The target was the putative endoribonuclease MazF from Actinomycetes.

Target sequence: MNRGEIWTVAGGVYAGKPRPAVIVQDDLFDATRSVTVAPMTSALLDAPLMRIRIAGRDGRLSGLDHDSDVMIDKLTTVRRSNVHARVGRLTAEQVVEVERAMMAFLGLAR

Starting minibinder sequence: MSKREKILKAMEDLWDAFEENGYEELKSKASVLIALFQKYYDGSEEGEKFTKKAAEAVFKAAEKAVKENKEIKKAKDKLVKALS

A model of the two together, with the target as the first chain:
Amino acid sequence: MNRGEIWTVAGGVYAGKPRPAVIVQDDLFDATRSVTVAPMTSALLDAPLMRIRIAGRDGRLSGLDHDSDVMIDKLTTVRRSNVHARVGRLTAEQVVEVERAMMAFLGLAR
Amino acid sequence: MSKREKILKAMEDLWDAFEENGYEELKSKASVLIALFQKYYDGSEEGEKFTKKAAEAVFKAAEKAVKENKEIKKAKDKLVKALS
């Protein structure tokens, strides 16, 4: 699995159905027990900050059925064993947007 | 363990401390810190400087948590030591 890919993730505090998430770190050959992901949602919230909209119509690069948001303020670390199936990937431009939002979330200038 | 591995372990320990103590937004910031560390900590002086700056941003955000929670303070101190 590589940065910018969308995979289904299960387990942790969300003990429901597997949900799509973006891989936000490179795959590590040293086999870390965990991987950092940005969760995705098709549910809108009032004035949420740090979201990047991904078009889900037609199953293009993303592989998603509906428009979804990447939730930067909800980045989390999950066990590698809870990352299941590859759904699709972000464009290169969308990966840049995700990183900019990560920097902004920490208060770092780019 | 390499310096890179010690830093990552300390960041993961800080993440665990935030989760165990219910600091959800700080946990998310630690996740971002880990992701940025893995991209930018490449052995260069620039990568090391960036990593310290990113860690300090998390420490600033965690200032109240560090003061009120000994487990958070311990995890911060471990990461500061690993970065030195």

All structures and binding outcomes described here came from computational prediction, and none was measured.

## Step 1: A54K

With A54K, the binder was predicted to bind much more weakly than the starting design. The alanine, in binder helix 3, had only grazed target L106 and L108. Lysine pressed against L106, but binder F50 and K53 both lost contact with L108. A long, charged side chain probably fitted poorly beside these leucines and disturbed its neighbours. The starting design remained the current lead.

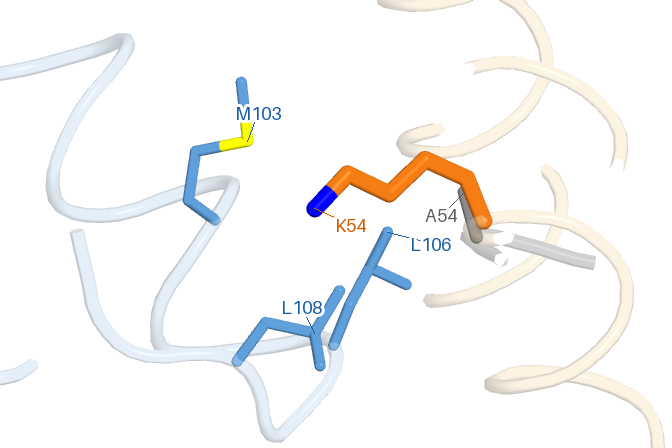
A54K, with the old side chain in gray, the new one in orange, and target M103, L106 and L108 in blue. Only one of the repeated predictions is pictured each time, with dashes for its possible hydrogen bonds; the discussion ignores those that don't recur across predictions.

## Step 2: V58F

V58F left predicted binding about the same. Valine and phenylalanine both rested against target L106 from helix 3. Elsewhere, binder S31 gained a hydrogen bond to the backbone of target T77 and binder A57 met target L108, while binder K29 stopped leaning on L106. These shifts brought no net benefit, so valine stayed.

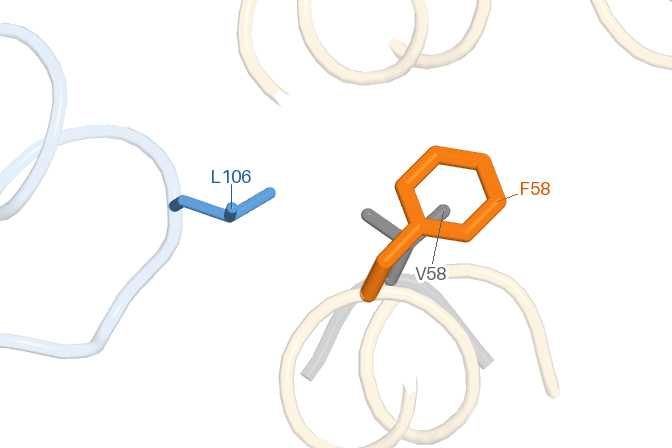
V58F beside target L106.

## Step 3: K53M

The K53M variant was predicted to bind about as tightly as the current lead. Both side chains lay against target L108 from helix 3, suggesting that the contact depended on lysine's hydrocarbon stem, which methionine can mimic, more than on its charge. The substitution was not kept.

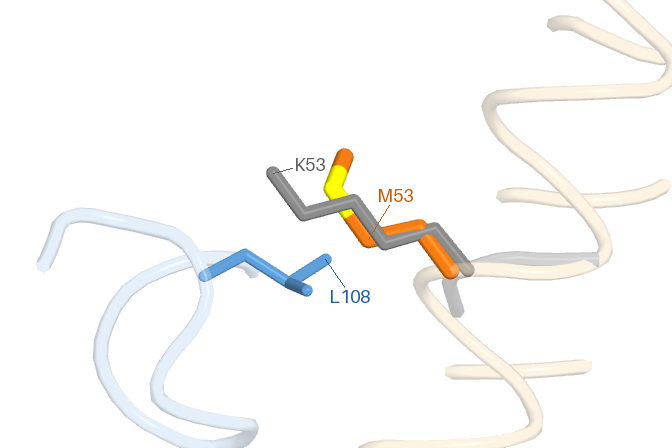
K53M next to target L108.

## Step 4: V32A

V32A was predicted to make the binder bind more tightly. From helix 2, valine had contacted target L75, M102, F105 and L106, whereas alanine reached only L106. Binder L36 also lost contact with target M102, but binder S31 gained a hydrogen bond to the backbone of target T77.

The smaller side chain may have let the helix settle more comfortably against this hydrophobic patch, since a residue can touch many neighbours while crowding them. The V32A design became the current lead.

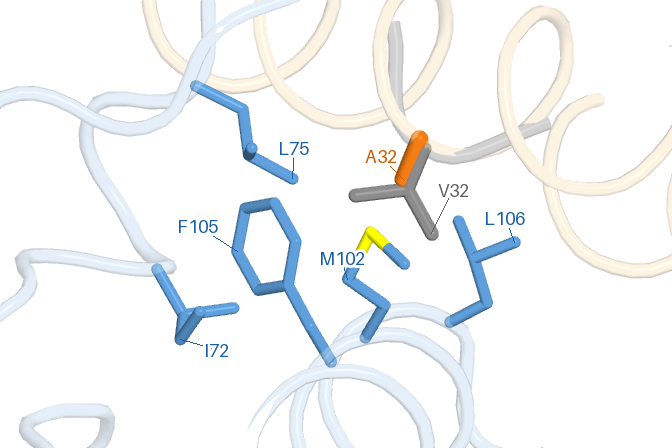
V32A among target I72, L75, M102, F105 and L106.

## Step 5: E12D

Shortening an acidic side chain in helix 1 with E12D weakened predicted binding. Neither residue held a steady contact with the target, and the only change elsewhere was that binder L36 regained target M102. The contacts did not explain the loss. Glutamate was retained.

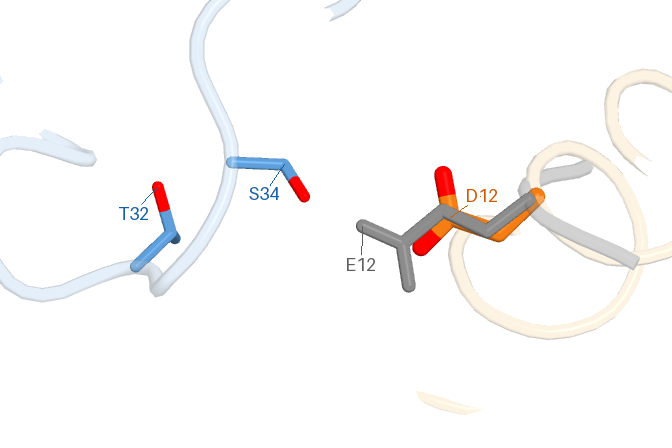
E12D near target T32 and S34.

## Step 6: D13E

Next door, D13E made no appreciable difference to predicted binding. This helix 1 position had no lasting contact with the target in either form, and the charge was unchanged, so the interface had little to respond to. The current lead stood.

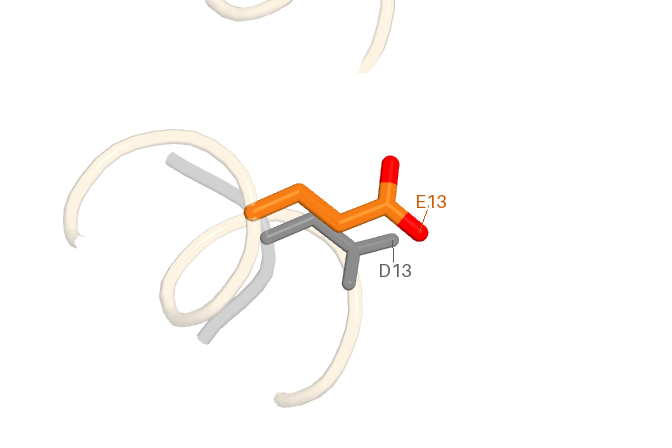
D13E, with no target residue close enough to be shown.

## Step 7: F50K

The binder carrying F50K was predicted to bind far more weakly. Phenylalanine in helix 3 had nestled against target M103 and L108. The variant could not be placed reliably on the target, so its contacts were unknown. Replacing an aromatic ring with a charge probably spoiled the match to this greasy surface, and the substitution was discarded.

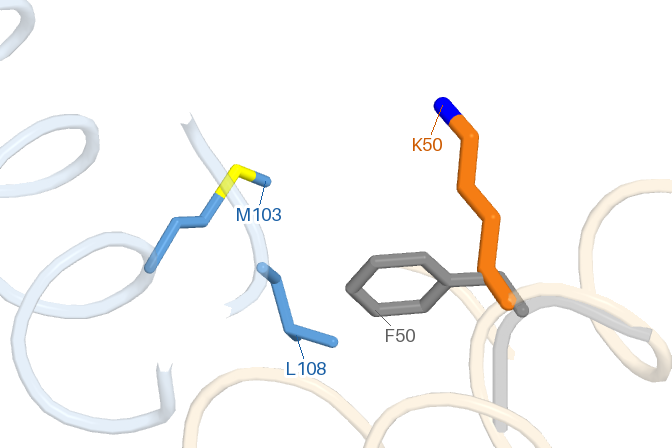
F50K overlaid on the earlier design's pose, with target M103 and L108.

## Step 8: A54R

A54R caused a large drop in predicted binding. In the current lead, the alanine just brushed target L108, and with arginine no dependable binding arrangement emerged. Together with A54K, this suggested little tolerance for long, positive side chains here, though neither step separated size from charge. Alanine stayed.

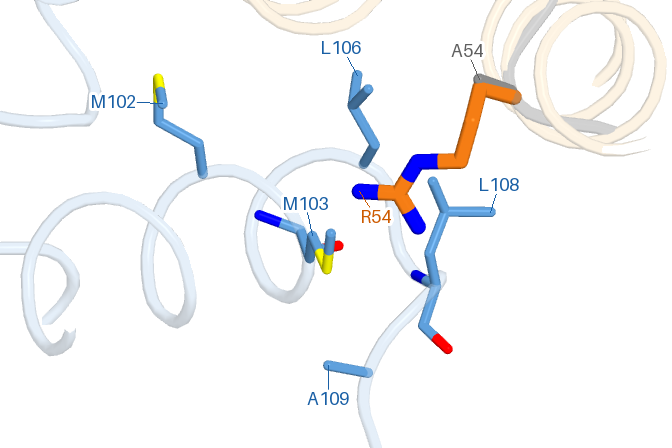
A54R superimposed on the earlier design's pose, with target M102, M103, L106, L108 and A109.

## Step 9: L36N

With L36N, the design was predicted to bind much more weakly. Leucine in helix 2 had sat against target M103, while the asparagine variant's position on the target was uncertain. A polar amide was probably a poor replacement in a hydrophobic region offering few hydrogen-bond partners. It was not carried forward.

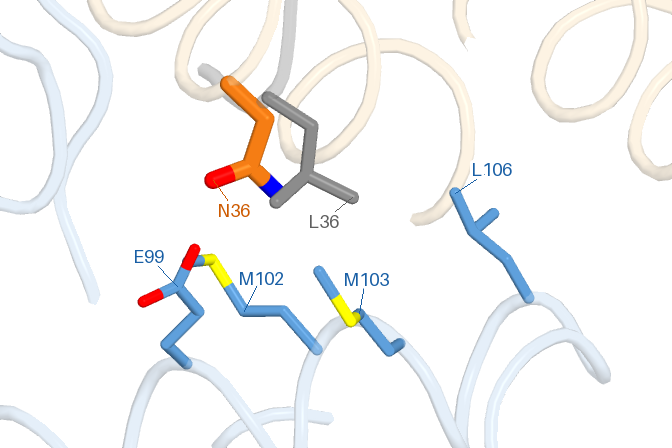
L36N laid over the earlier design's pose, with target E99, M102, M103 and L106.

## Step 10: K27Q

Predicted binding was weaker after K27Q. Lysine in helix 2 had made glancing contact with target V13, and glutamine made similarly faint contact with target T76. Such marginal contacts offered no clear explanation, and the current lead kept its lysine.

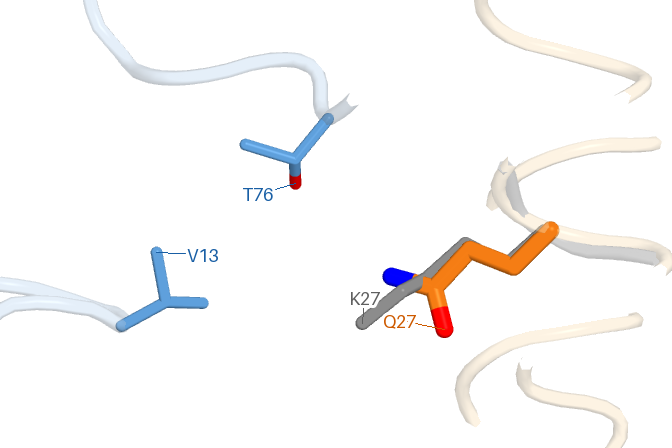
K27Q with target V13 and T76.

## Step 11: A35I

The A35I variant was predicted to bind more weakly. Alanine in helix 2 had fitted against target V24 and T36. Isoleucine added target Q25 and M102, and binder A32 and L36 also reached M102. However, binder R4 lost target F29, and binder S31 lost both its contact with target T76 and its hydrogen bond to the backbone of target T77.

The branched side chain may have wedged the helix out of position, gaining local contacts at the expense of others. The substitution was dropped.

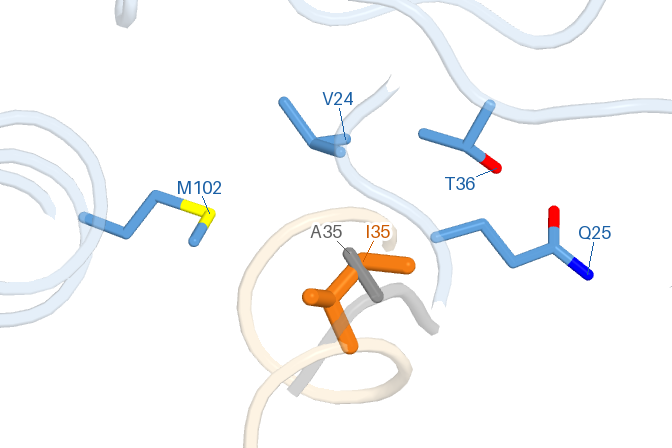
A35I among target V24, Q25, T36 and M102.

## Step 12: K39E

Reversing a charge in helix 2 with K39E gave a design predicted to bind more weakly. Lysine had formed a salt bridge with target E99 while lying close to the positive target R3. Glutamate swapped those relationships, pairing with R3 and facing the like charge of E99.

Binder L8 and L36 gained contacts with target T32 and M102, respectively, and binder E12 hydrogen-bonded to target S34, but binder E25 lost target F105. A negative charge near E99 may have cost more than the new interactions returned. Lysine remained.

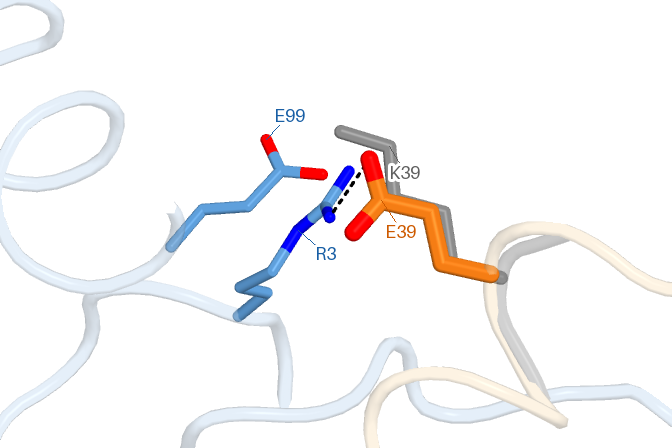
K39E alongside target R3 and E99.

## Step 13: L33F

L33F was predicted to bind with much the same strength as the current lead. Both residues only skimmed target L106 from helix 2, although binder L36 regained target M102. The position seemed too peripheral for a larger ring to help, and leucine was kept.

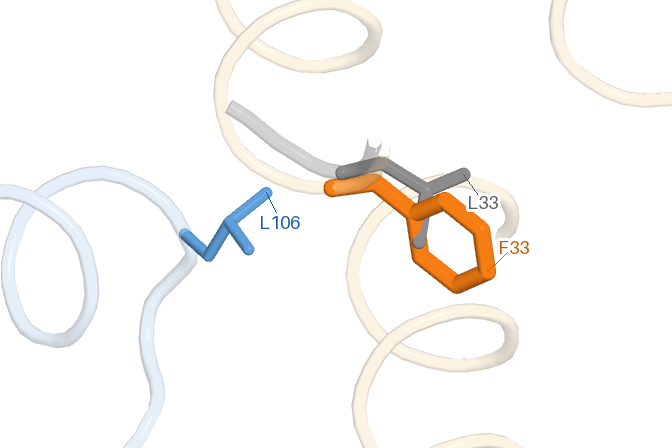
L33F near target L106.

## Step 14: L8R

After L8R, the binder was predicted to bind far more weakly. Leucine in helix 1 had lightly touched target D30 and T32, while arginine lay more firmly against target F29 and T32. Binder A35 and L36 also gained target M102.

In exchange, binder S31 lost its hydrogen bonds to the backbone and side chain of target T77, and binder E25 lost target F105. Accommodating arginine may have shifted the binder away from more useful interactions. The current lead was unchanged.

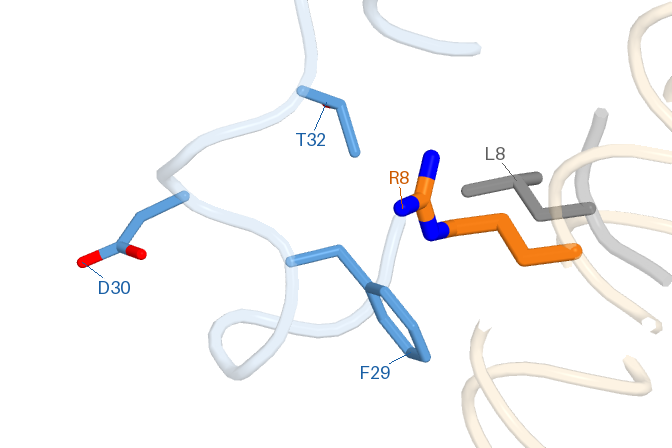
L8R with target F29, D30 and T32.

## Step 15: W15H

With W15H, the binder was predicted to bind more tightly. Tryptophan in helix 1 had leaned on target T77, and histidine preserved that contact while adding a hydrogen bond to the T77 backbone. Binder E12 also gained a hydrogen bond to target S34, and binder K27 both hydrogen-bonded to the backbone of target L75 and settled against target T76.

The smaller, more polar ring probably suited the exposed backbone of this target strand and let nearby residues engage. W15H joined V32A in the current lead.

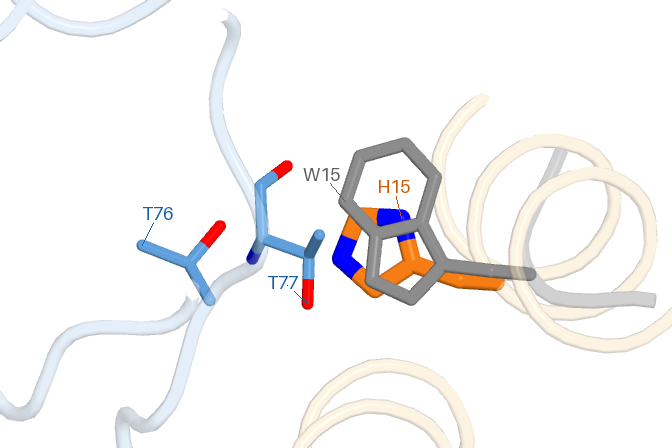
W15H beside target T76 and T77.

## Step 16: D42Y

D42Y left predicted binding essentially unchanged. Neither aspartate nor tyrosine made a persistent target contact from this binder loop, which probably explained why such different chemistry mattered so little. The substitution was not adopted.

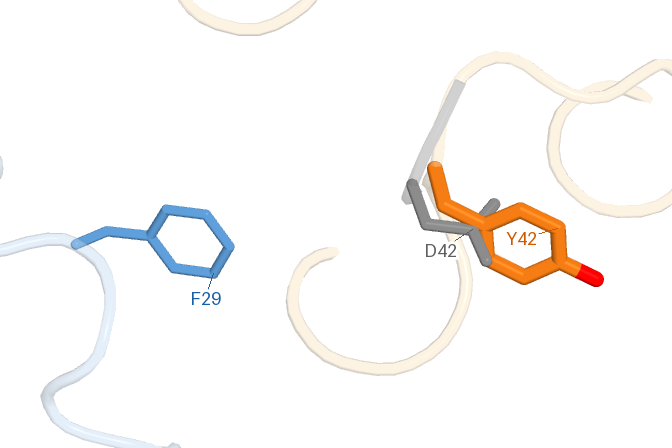
D42Y with target F29.

## Step 17: K39M

The K39M design was predicted to bind about as tightly as the current lead. Methionine stayed against target R3 and E99, but gave up the contact with target D26 and the salt bridge to E99. It also removed the like-charge pairing with R3, so the losses and the relief may have cancelled. Alongside K39E, this suggested that the salt bridge was dispensable but a negative charge was unwelcome. Lysine was retained.

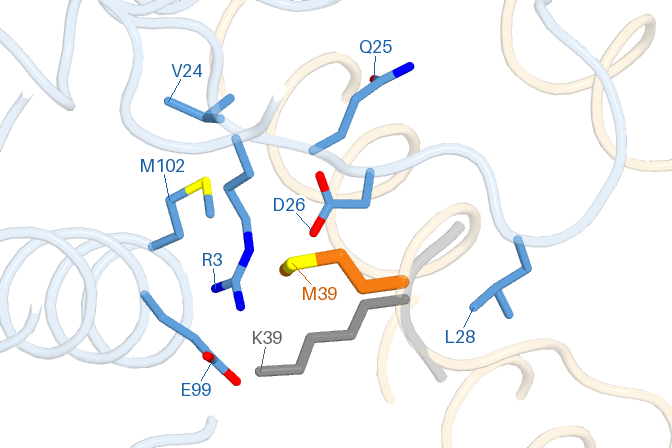
K39M surrounded by target R3, V24, Q25, D26, L28, E99 and M102.

## Step 18: F50D

Predicted binding fell sharply with F50D. Phenylalanine had covered target M103 and L108, whereas aspartate found no stable target contact. Farther away, binder E25 lost target F105, and binder K27 lost its contact with target T76 and its hydrogen bond to the backbone of target L75. Charges of both signs had now fared badly here, pointing to a need for hydrophobic contact. Phenylalanine stayed.

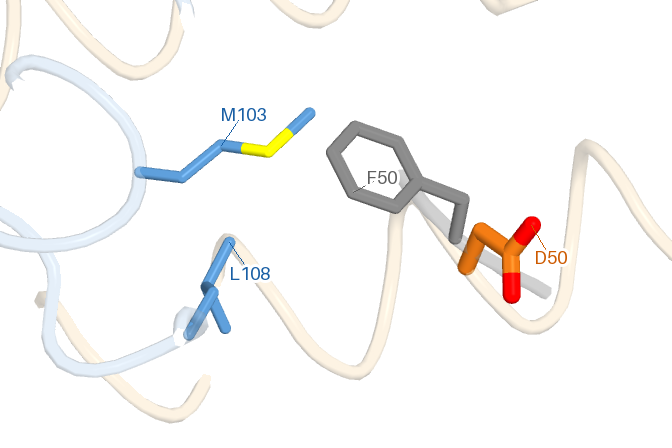
F50D next to target M103 and L108.

## The resulting design

The best design overall carried W15H/V32A and was predicted to bind much more tightly than the starting minibinder, with a confidently modelled interface.

Final sequence: MSKREKILKAMEDLHDAFEENGYEELKSKASALIALFQKYYDGSEEGEKFTKKAAEAVFKAAEKAVKENKEIKKAKDKLVKALS

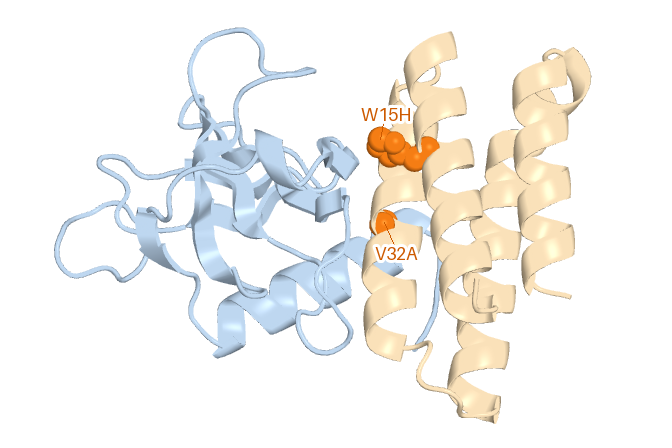
The whole final complex, with the target in pale blue, the binder in pale orange and the W15H/V32A side chains as orange spheres.

## What this target wants from a binder

The predictions favored hydrophobic side chains against the target patch formed by M102, M103, F105, L106 and L108. Binder L36 and F50 appeared central, since asparagine at 36 and either charge at 50 were very costly. Nearby, small residues were preferred: alanine did better than valine at binder position 32, isoleucine at 35, and lysine or arginine at 54.

Along target D73 to T77, the predictions favored polar side chains and hydrogen bonds to the backbone. Binder H15, K27, S28 and S31 supplied these bonds, with histidine preferred to tryptophan at 15 and lysine to glutamine at 27. Binder E12 bonded to target S34 in the final design, and aspartate had been a poorer choice there. Binder K29 and Y40 hydrogen-bonded to the target F105 backbone and to target E99, respectively, though like S28 and S31 they were never varied.

Near target R3 and E99, the predictions accepted lysine or methionine at binder position 39 but disfavored glutamate. They also argued against arginine at binder position 8, polar or charged replacements for the core hydrophobic residues, and extra bulk that gained contacts at the cost of hydrogen bonding to target T77.